# Reading a minibinder interface through its mutations

The target was an RNA-binding protein from Candidatus Cloacimonadota.

Target sequence: MRIDILMDKLCIVKHRSIAKKACDKGLVFLNGSEARPSKKVHVGDIIKVTLYGFIIECEITEIPKGNIGKSEVQNYYKLLVKNQTT

Starting minibinder: SLEEALSKIMSKAISVGSTKFLFELMNVLIDPDPENIKELEEAFEEFLKELSEEEREEMKEHFKEFIEEIKKMS

Backbone model:
Amino acid sequence: MRIDILMDKLCIVKHRSIAKKACDKGLVFLNGSEARPSKKVHVGDIIKVTLYGFIIECEITEIPKGNIGKSEVQNYYKLLVKNQTT
Amino acid sequence: SLEEALSKIMSKAISVGSTKFLFELMNVLIDPDPENIKELEEAFEEFLKELSEEEREEMKEHFKEFIEEIKKMS
Repeated sequence: MRIDILMDKLCIVKHRSIAKKACDKGLVFLNGSEARPSKKVHVGDIIKVTLYGFIIECEITEIPKGNIGKSEVQNYYKLLVKNQTT
Repeated sequence: SLEEALSKIMSKAISVGSTKFLFELMNVLIDPDPENIKELEEAFEEFLKELSEEEREEMKEHFKEFIEEIKKMS
């Protein structure tokens, strides 16, 4: 699944266009490499968003097959937020 | 400043593990659209419920400063 679609489906971003904007700004990384919006994501991949010295890290544990309820999205990733200097 | 206010807010949000508020912050930082800011303000009210009363007053000051600075940039 494309990273921009996945981030939208998991409610990491509010709209797919926000994921695209973050990628275009060079803020989004997949497994340590800067990601284009079309980059494919698989189970076990790590998405990082870097902002103002913080890293918002999502390890993807499941790829959604369709629409997901907002109460279910947390089952699809493990969240870690940390200071970029660590 | 924006960075100082954000640092205070982000550190506390990480400490209490407020996932929804962290993502709302991220979305506003990427795209400071008025709708995103409104939803961040709503998420902030829920985030305050996880804090002590003393922490709430300090955090409201930081959040007010953050919102004022974000609106200047949009």

All structures and binding outcomes described here were predicted by computation, and none came from an assay.

## 1. N36→T

Computationally, the binder carrying N36→T bound more favorably than the starting design, and it became the parent, the baseline for further mutation. In binder helix 3, N36 had rested against target K14. Threonine gave up that contact and only grazed target I18, while binder E35 gained a hydrogen bond to target H15. The benefit may therefore have come through the neighboring residue.

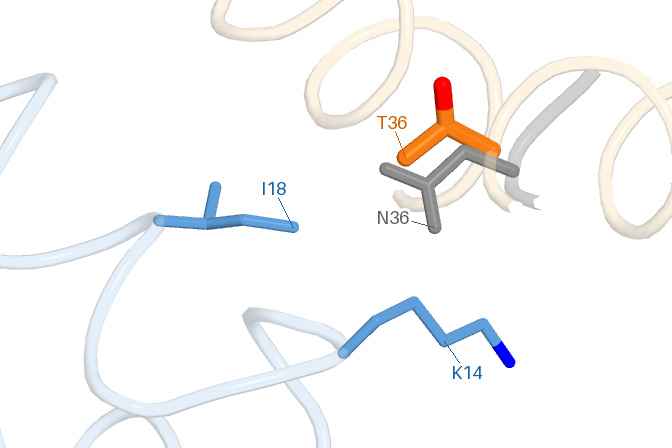
N36→T near target K14 and I18, with the old side chain in gray, the new one in orange and target residues in blue. These views use one predicted model apiece and draw its polar contacts as dashes; some don't hold up in repeat predictions, and the text doesn't count them.

## 2. E24→D

In silico, the E24→D variant's affinity was on par with the parent's, and the parent was kept. E24, in binder helix 2, had formed a salt bridge with target K14. Aspartate, with the same charge but one carbon less reach, made no lasting contact. The bridge apparently contributed little.

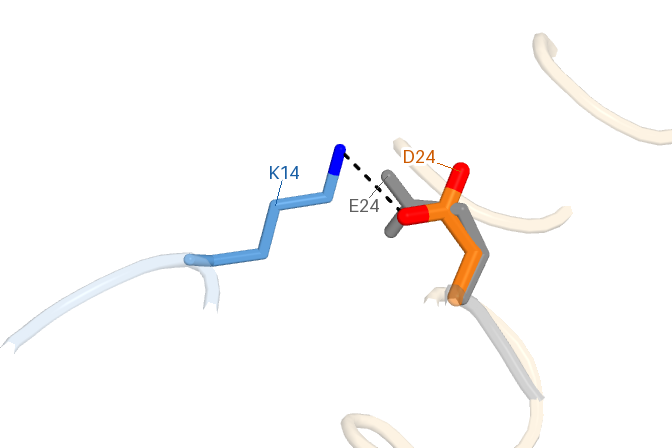
E24→D beside target K14.

## 3. I14→Y

With the parent as the baseline, I14→Y lowered predicted affinity and was dropped. I14, in binder helix 1, had lain against target V81. Tyrosine instead met target L79 and hydrogen-bonded to the backbone of target I55. Binder L6, M10 and T19 gained contacts, but binder F23 lost target L79 and binder I30 lost target L51. Fitting the larger ring may have cost more in existing packing than the new contacts repaid.

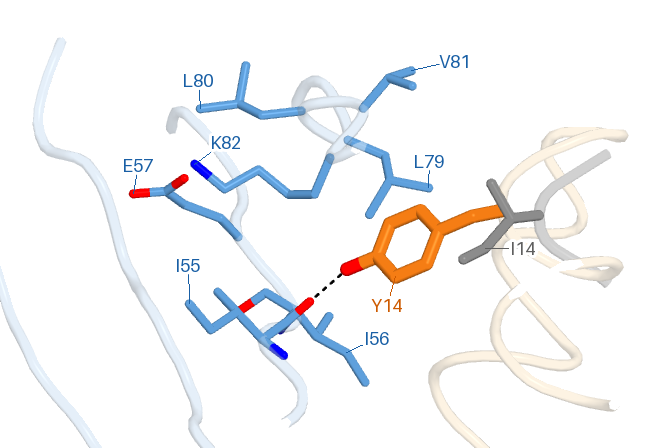
I14→Y among target residues including I55, L79 and V81.

## 4. F23→L/M26→Y/D31→W

Computationally, the binder carrying F23→L/M26→Y/D31→W bound far less favorably than the parent and was discarded. In binder helix 2, F23 had contacted target I12, C58, Y77 and L79, and M26 had contacted target I12, V49, L51 and I56. D31, in the following loop, had formed a salt bridge with target K21. The variant could not be placed reliably on the target. Reshaping the hydrophobic center while removing a charge pair plausibly spoiled the fit, but no single mutation could be blamed.

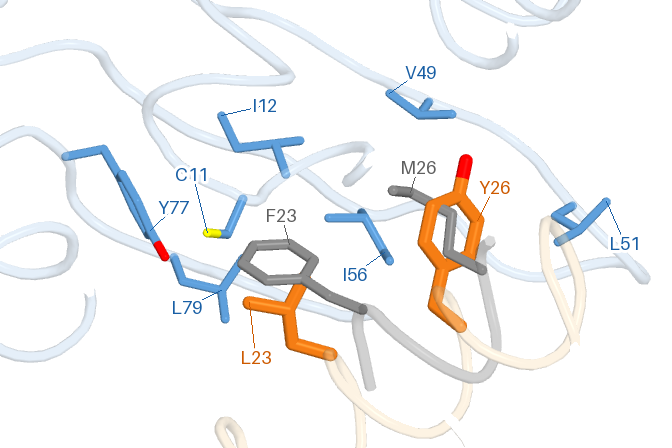
M26→Y and F23→L with target residues including I12, V49, L51, I56, Y77 and L79.

## 5. M10→L

In silico, the M10→L variant's affinity declined relative to the parent, so methionine stayed. Either side chain reached target F54 from binder helix 1, and in the variant binder L6 and L29 also met that ring. The contacts did not explain the decline.

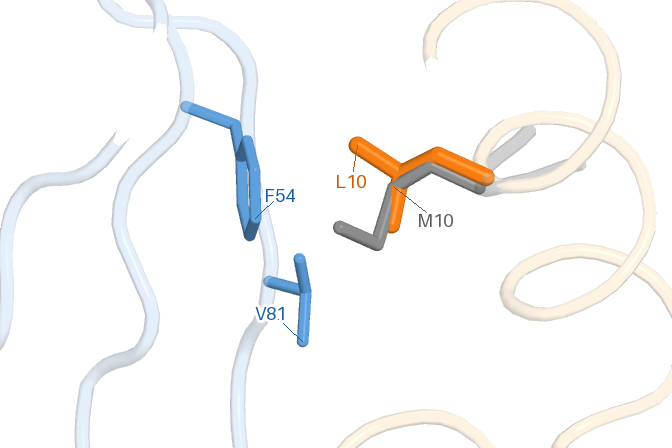
M10→L near target F54 and V81.

## 6. L29→M

Against the parent, L29→M lowered predicted affinity and was not kept. At this position in binder helix 2, methionine preserved leucine's contacts with target L51 and Y52, but binder I30 lost touch with target L51. Branched leucine may have supported the local packing better than a more flexible chain could.

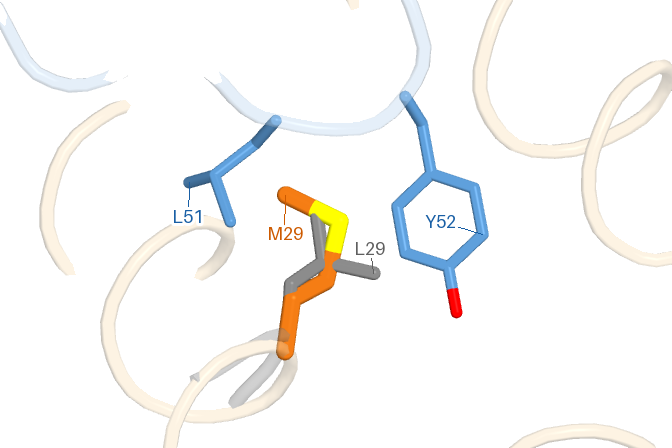
L29→M beside target L51 and Y52.

## 7. N27→M

Computationally, the binder carrying N27→M bound far less favorably than the parent and was rejected. N27, in binder helix 2, had hydrogen-bonded to the backbone of target I12 and K14. Methionine still lay against target V13 and I18 and also touched K14, but those bonds vanished. So did binder E35's bond to target H15 and binder I30's contact with target L51. An amide can both donate and accept hydrogen bonds, and its replacement probably left target backbone groups covered without partners.

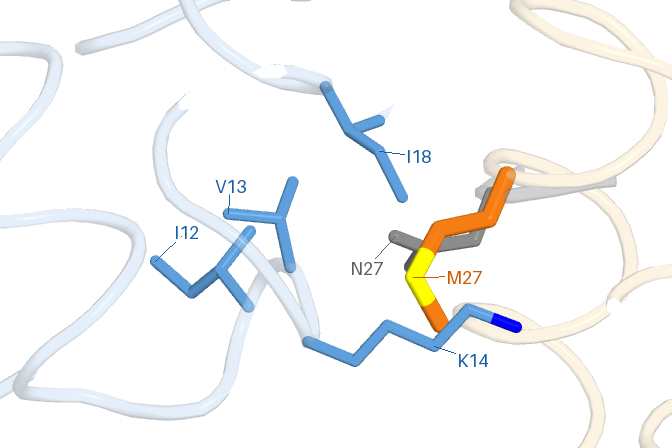
N27→M with target I12, V13, K14 and I18.

## 8. I14→V/T19→L/I30→F

In silico, the I14→V/T19→L/I30→F variant's affinity fell far below the parent's, and it was set aside. The smaller valine lost target V81, while leucine reached target Y77 as well as L79. At the end of binder helix 2, phenylalanine gained target L27 but lost I30's contact with target K21 and its backbone hydrogen bond to target K25. Binder F23 also lost target C58 and L79. The added bulk may have displaced the helix, though the mutations were not tested separately.

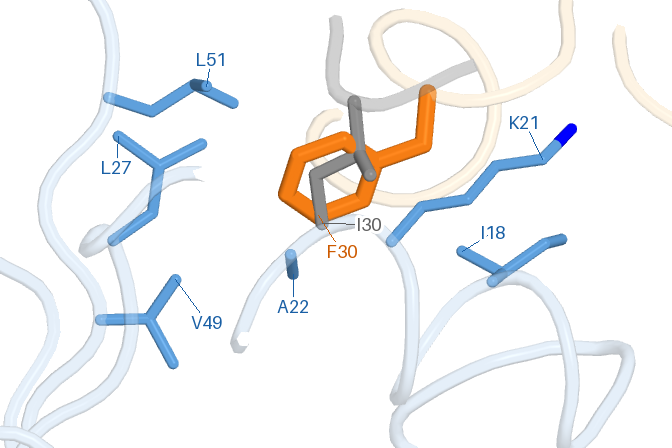
I30→F among target I18, K21, A22, L27, V49 and L51.

## 9. L29→T

With the parent as the baseline, L29→T lowered predicted affinity, and leucine remained. Threonine still touched target L51 and Y52, and binder helix 1 gained contacts. However, binder I30 parted from target L51, and binder E35 lost its hydrogen bond to target H15. A smaller, partly polar side chain probably covered this hydrophobic patch less well.

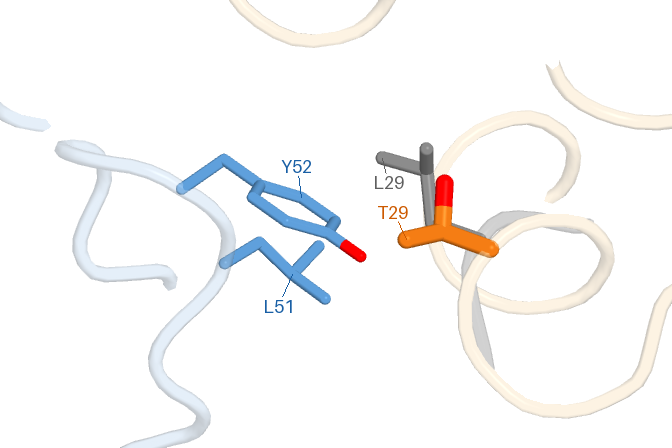
L29→T beside target L51 and Y52.

## 10. L6→R/I30→H/E39→M

Computationally, the binder carrying L6→R/I30→H/E39→M bound far less favorably than the parent and was discarded. Binder L6 had leaned on target Y52, binder I30 had nestled among target I18, K21, A22 and L51, and binder E39 had formed a salt bridge with target K14. No dependable bound arrangement emerged for the variant. Polar groups at hydrophobic sites and the removal of the acidic charge could each have contributed.

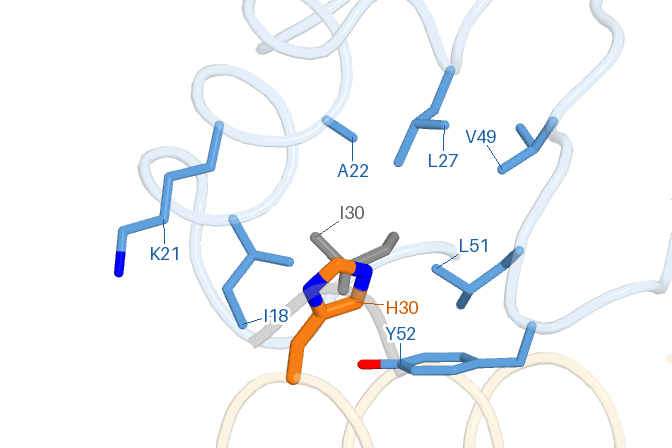
I30→H with target residues including I18, K21, A22 and L51.

## 11. S7→H/S11→N/E39→D

In silico, the S7→H/S11→N/E39→D variant's affinity improved over the parent, and it became the new parent. In binder helix 1, S7 had only brushed target F54, and S11 had lacked a stable partner. Both replacements lay against F54, and the histidine also hydrogen-bonded to the backbone of target Y52. In binder helix 3, D39 preserved the salt bridge with target K14. Fuller coverage of F54 was a plausible cause, although no mutation was isolated.

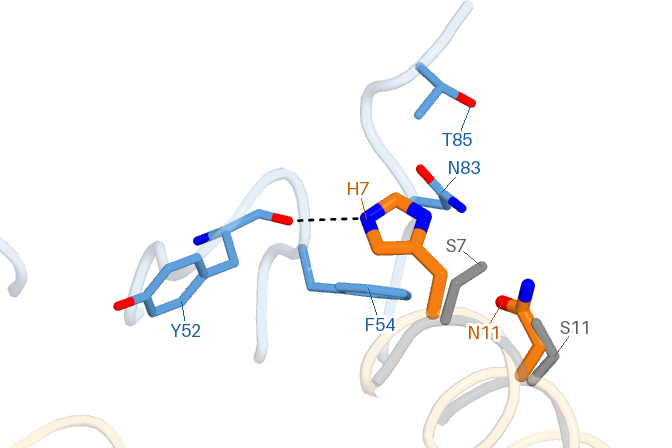
S7→H and S11→N near target Y52, F54, N83 and T85.

## 12. L29→T

With the new parent as the baseline, L29→T again lowered predicted affinity and was dropped. Contacts with target L51 and Y52 persisted, and this time none was lost elsewhere. That suggested a cost in threonine's own size or polarity, beyond the neighboring losses seen in variant 9.

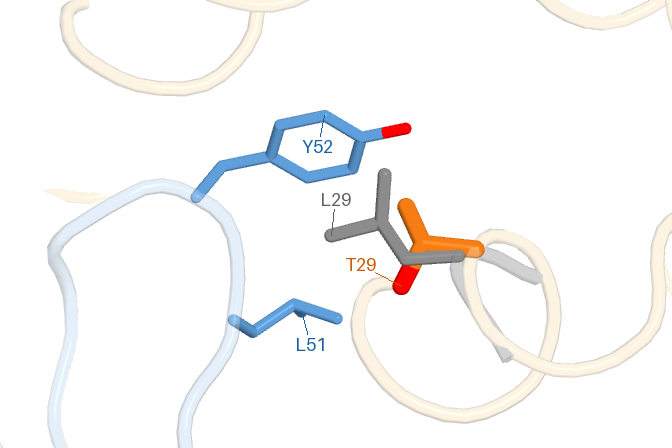
L29→T with target L51 and Y52.

## 13. L29→S

Computationally, the binder carrying L29→S bound less favorably than the parent and was not retained. Serine still reached target L51 and Y52, while binder E35 no longer rested against target H15. Like threonine, serine offered less nonpolar surface than leucine. Since methionine had also fallen short, shape probably mattered along with hydrophobicity.

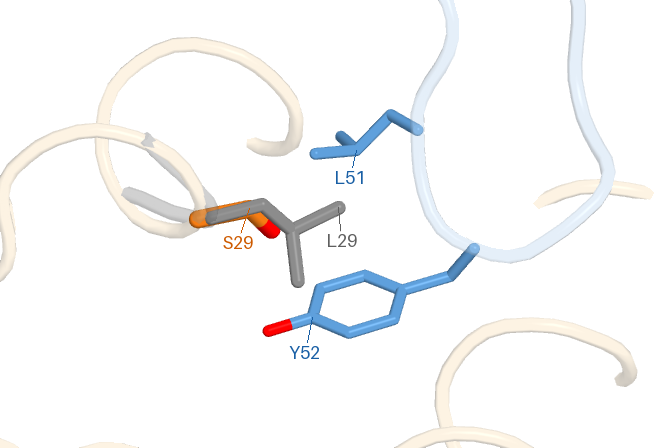
L29→S beside target L51 and Y52.

## 14. E3→P

In silico, the E3→P variant's affinity was about level with the parent's, so the parent stood. Binder E3 had made only glancing contact with target Y52, and proline made none that lasted. Proline often disrupts helices, but it was probably tolerated here because it sat in the first turn of helix 1.

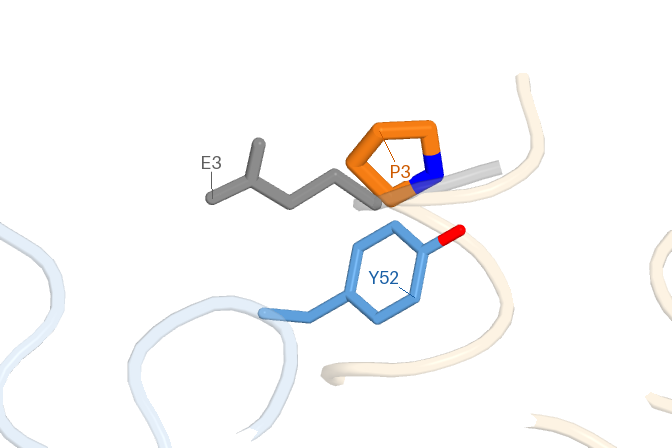
E3→P near target Y52.

## 15. T19→N/E24→S/E68→R

Relative to the parent, T19→N/E24→S/E68→R kept predicted affinity near baseline and was not adopted. Asparagine maintained threonine's contact with target L79, and serine gave up the salt bridge with target K14. Position 68, in binder helix 4, had no steady target partner before or after. Elsewhere, binder L22 settled against target V81, and binder N27 lost its packing with target K14. As in variant 2, the E24 bridge appeared dispensable, though opposing effects could have canceled.

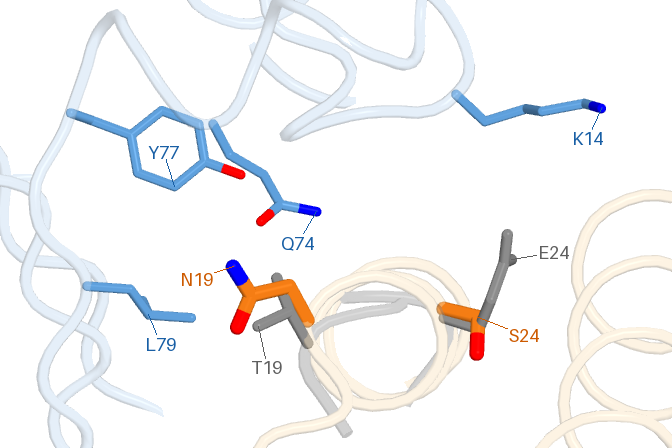
T19→N and E24→S with target K14, Q74, Y77 and L79.

## 16. M10→L

Computationally, the binder carrying M10→L bound less favorably than the current parent, and methionine stayed once more. Leucine still met target F54, but binder I14 lost its contact with that ring. A decline in both backgrounds suggested that unbranched methionine fitted beside F54 in a way leucine could not.

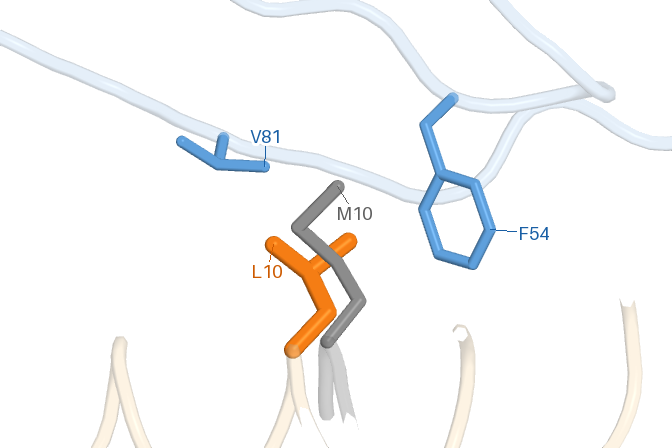
M10→L with target F54 and V81.

## 17. L22→I

In silico, the L22→I variant's affinity improved over the parent, and the mutation was carried forward. In binder helix 2, leucine had scarcely reached target V81, whereas isoleucine sat against it. The two side chains are isomers, so moving the branch point probably improved the fit to this hydrophobic strand residue without adding bulk.

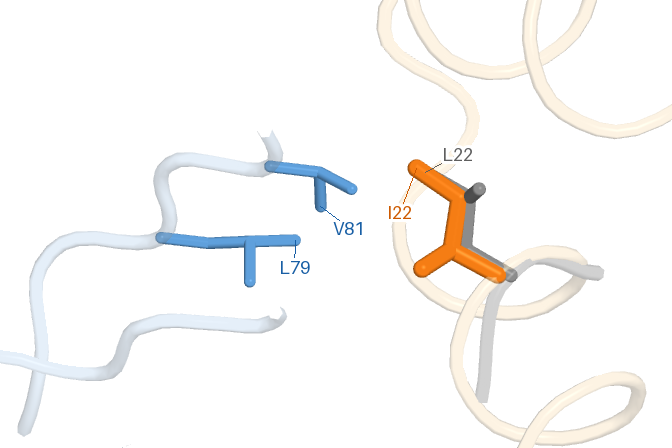
L22→I near target L79 and V81.

## 18. M10→V/L29→A/I30→L

Against the updated parent, M10→V/L29→A/I30→L lowered predicted affinity sharply and was rejected. Valine still touched target F54, and alanine still touched target L51 and Y52. Leucine kept target I18 and A22 but lost target K21 and the backbone hydrogen bond to target K25. Binder N11 and I14 also came away from target F54, and binder N27 from target I18. Packing seemed to have loosened along both helices, with each mutation's share unknown.

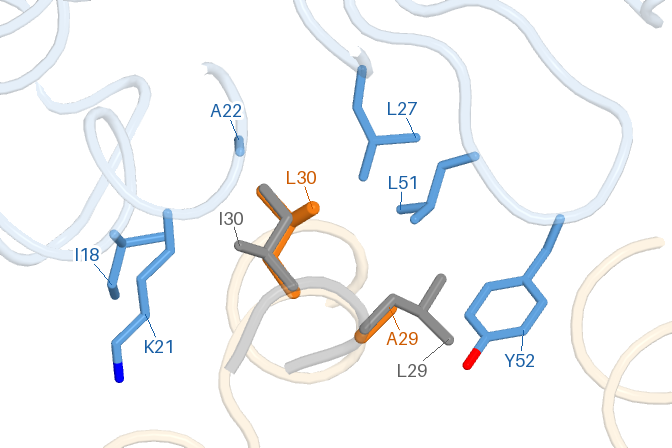
I30→L and L29→A among target I18, K21, A22, L27, L51 and Y52.

## 19. E46→K

Computationally, the binder carrying E46→K bound comparably to the parent, which was kept. Neither side chain engaged the target from this position in binder helix 3, probably explaining why the charge reversal mattered little. Binder F23 lost contact with target I56 at no evident cost.

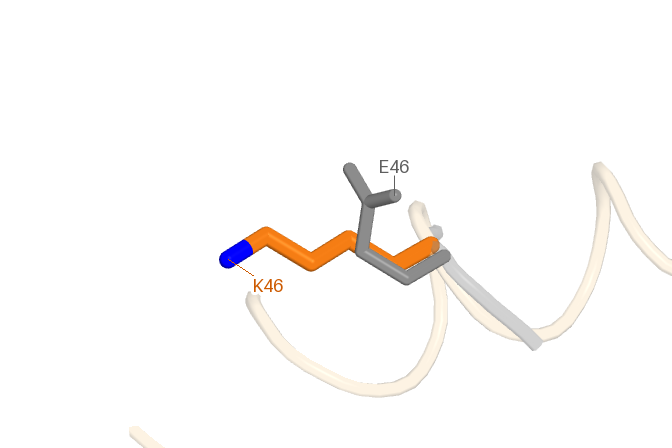
E46→K, with no target residue close enough to be drawn.

## What the target wanted from a binder

The best design was variant 17, which combined S7→H/S11→N/L22→I/N36→T/E39→D. It was predicted to bind far better than the starting design, and its interface was modeled with confidence.

Final minibinder: SLEEALHKIMNKAISVGSTKFIFELMNVLIDPDPETIKDLEEAFEEFLKELSEEEREEMKEHFKEFIEEIKKMS

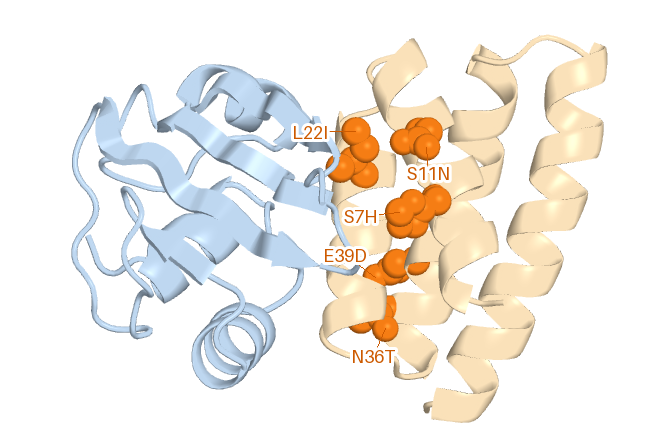
The final complex, with the target in pale blue, the binder in pale orange and side chains that differ from the start as orange spheres.

The predictions favored a closely fitted hydrophobic face on binder helix 2. At its center, aromatic F23 and flexible M26 covered target I12 and the nearby strands. Around them, the preferred binder residues were isoleucine at 22 against target V81, leucine at 29 against target L51 and Y52, and isoleucine at 30 against target I18, K21 and A22. Positions 23, 26 and 30 were changed only in combinations, so their individual needs remained less certain. In binder helix 1, the favored arrangement surrounded target F54 with H7, M10, N11 and I14.

Among polar contacts, the predictions most clearly favored an amide at binder position 27, bonded to the target backbone. The best design also paired binder D31 with target K21 and binder D39 with target K14, while threonine at 36 accompanied a hydrogen bond from binder E35 to target H15. Binder positions 3, 24 and 46 tolerated the mutations tried.

The changes to avoid, according to the predictions, were replacing binder N27 with a nonpolar chain, putting a small or polar residue at 29, placing a bulky tyrosine at 14, and altering several central hydrophobic residues at once. Even exchanging methionine and leucine at 10 or 29 was disfavored, so side-chain shape appeared to matter alongside hydrophobic character.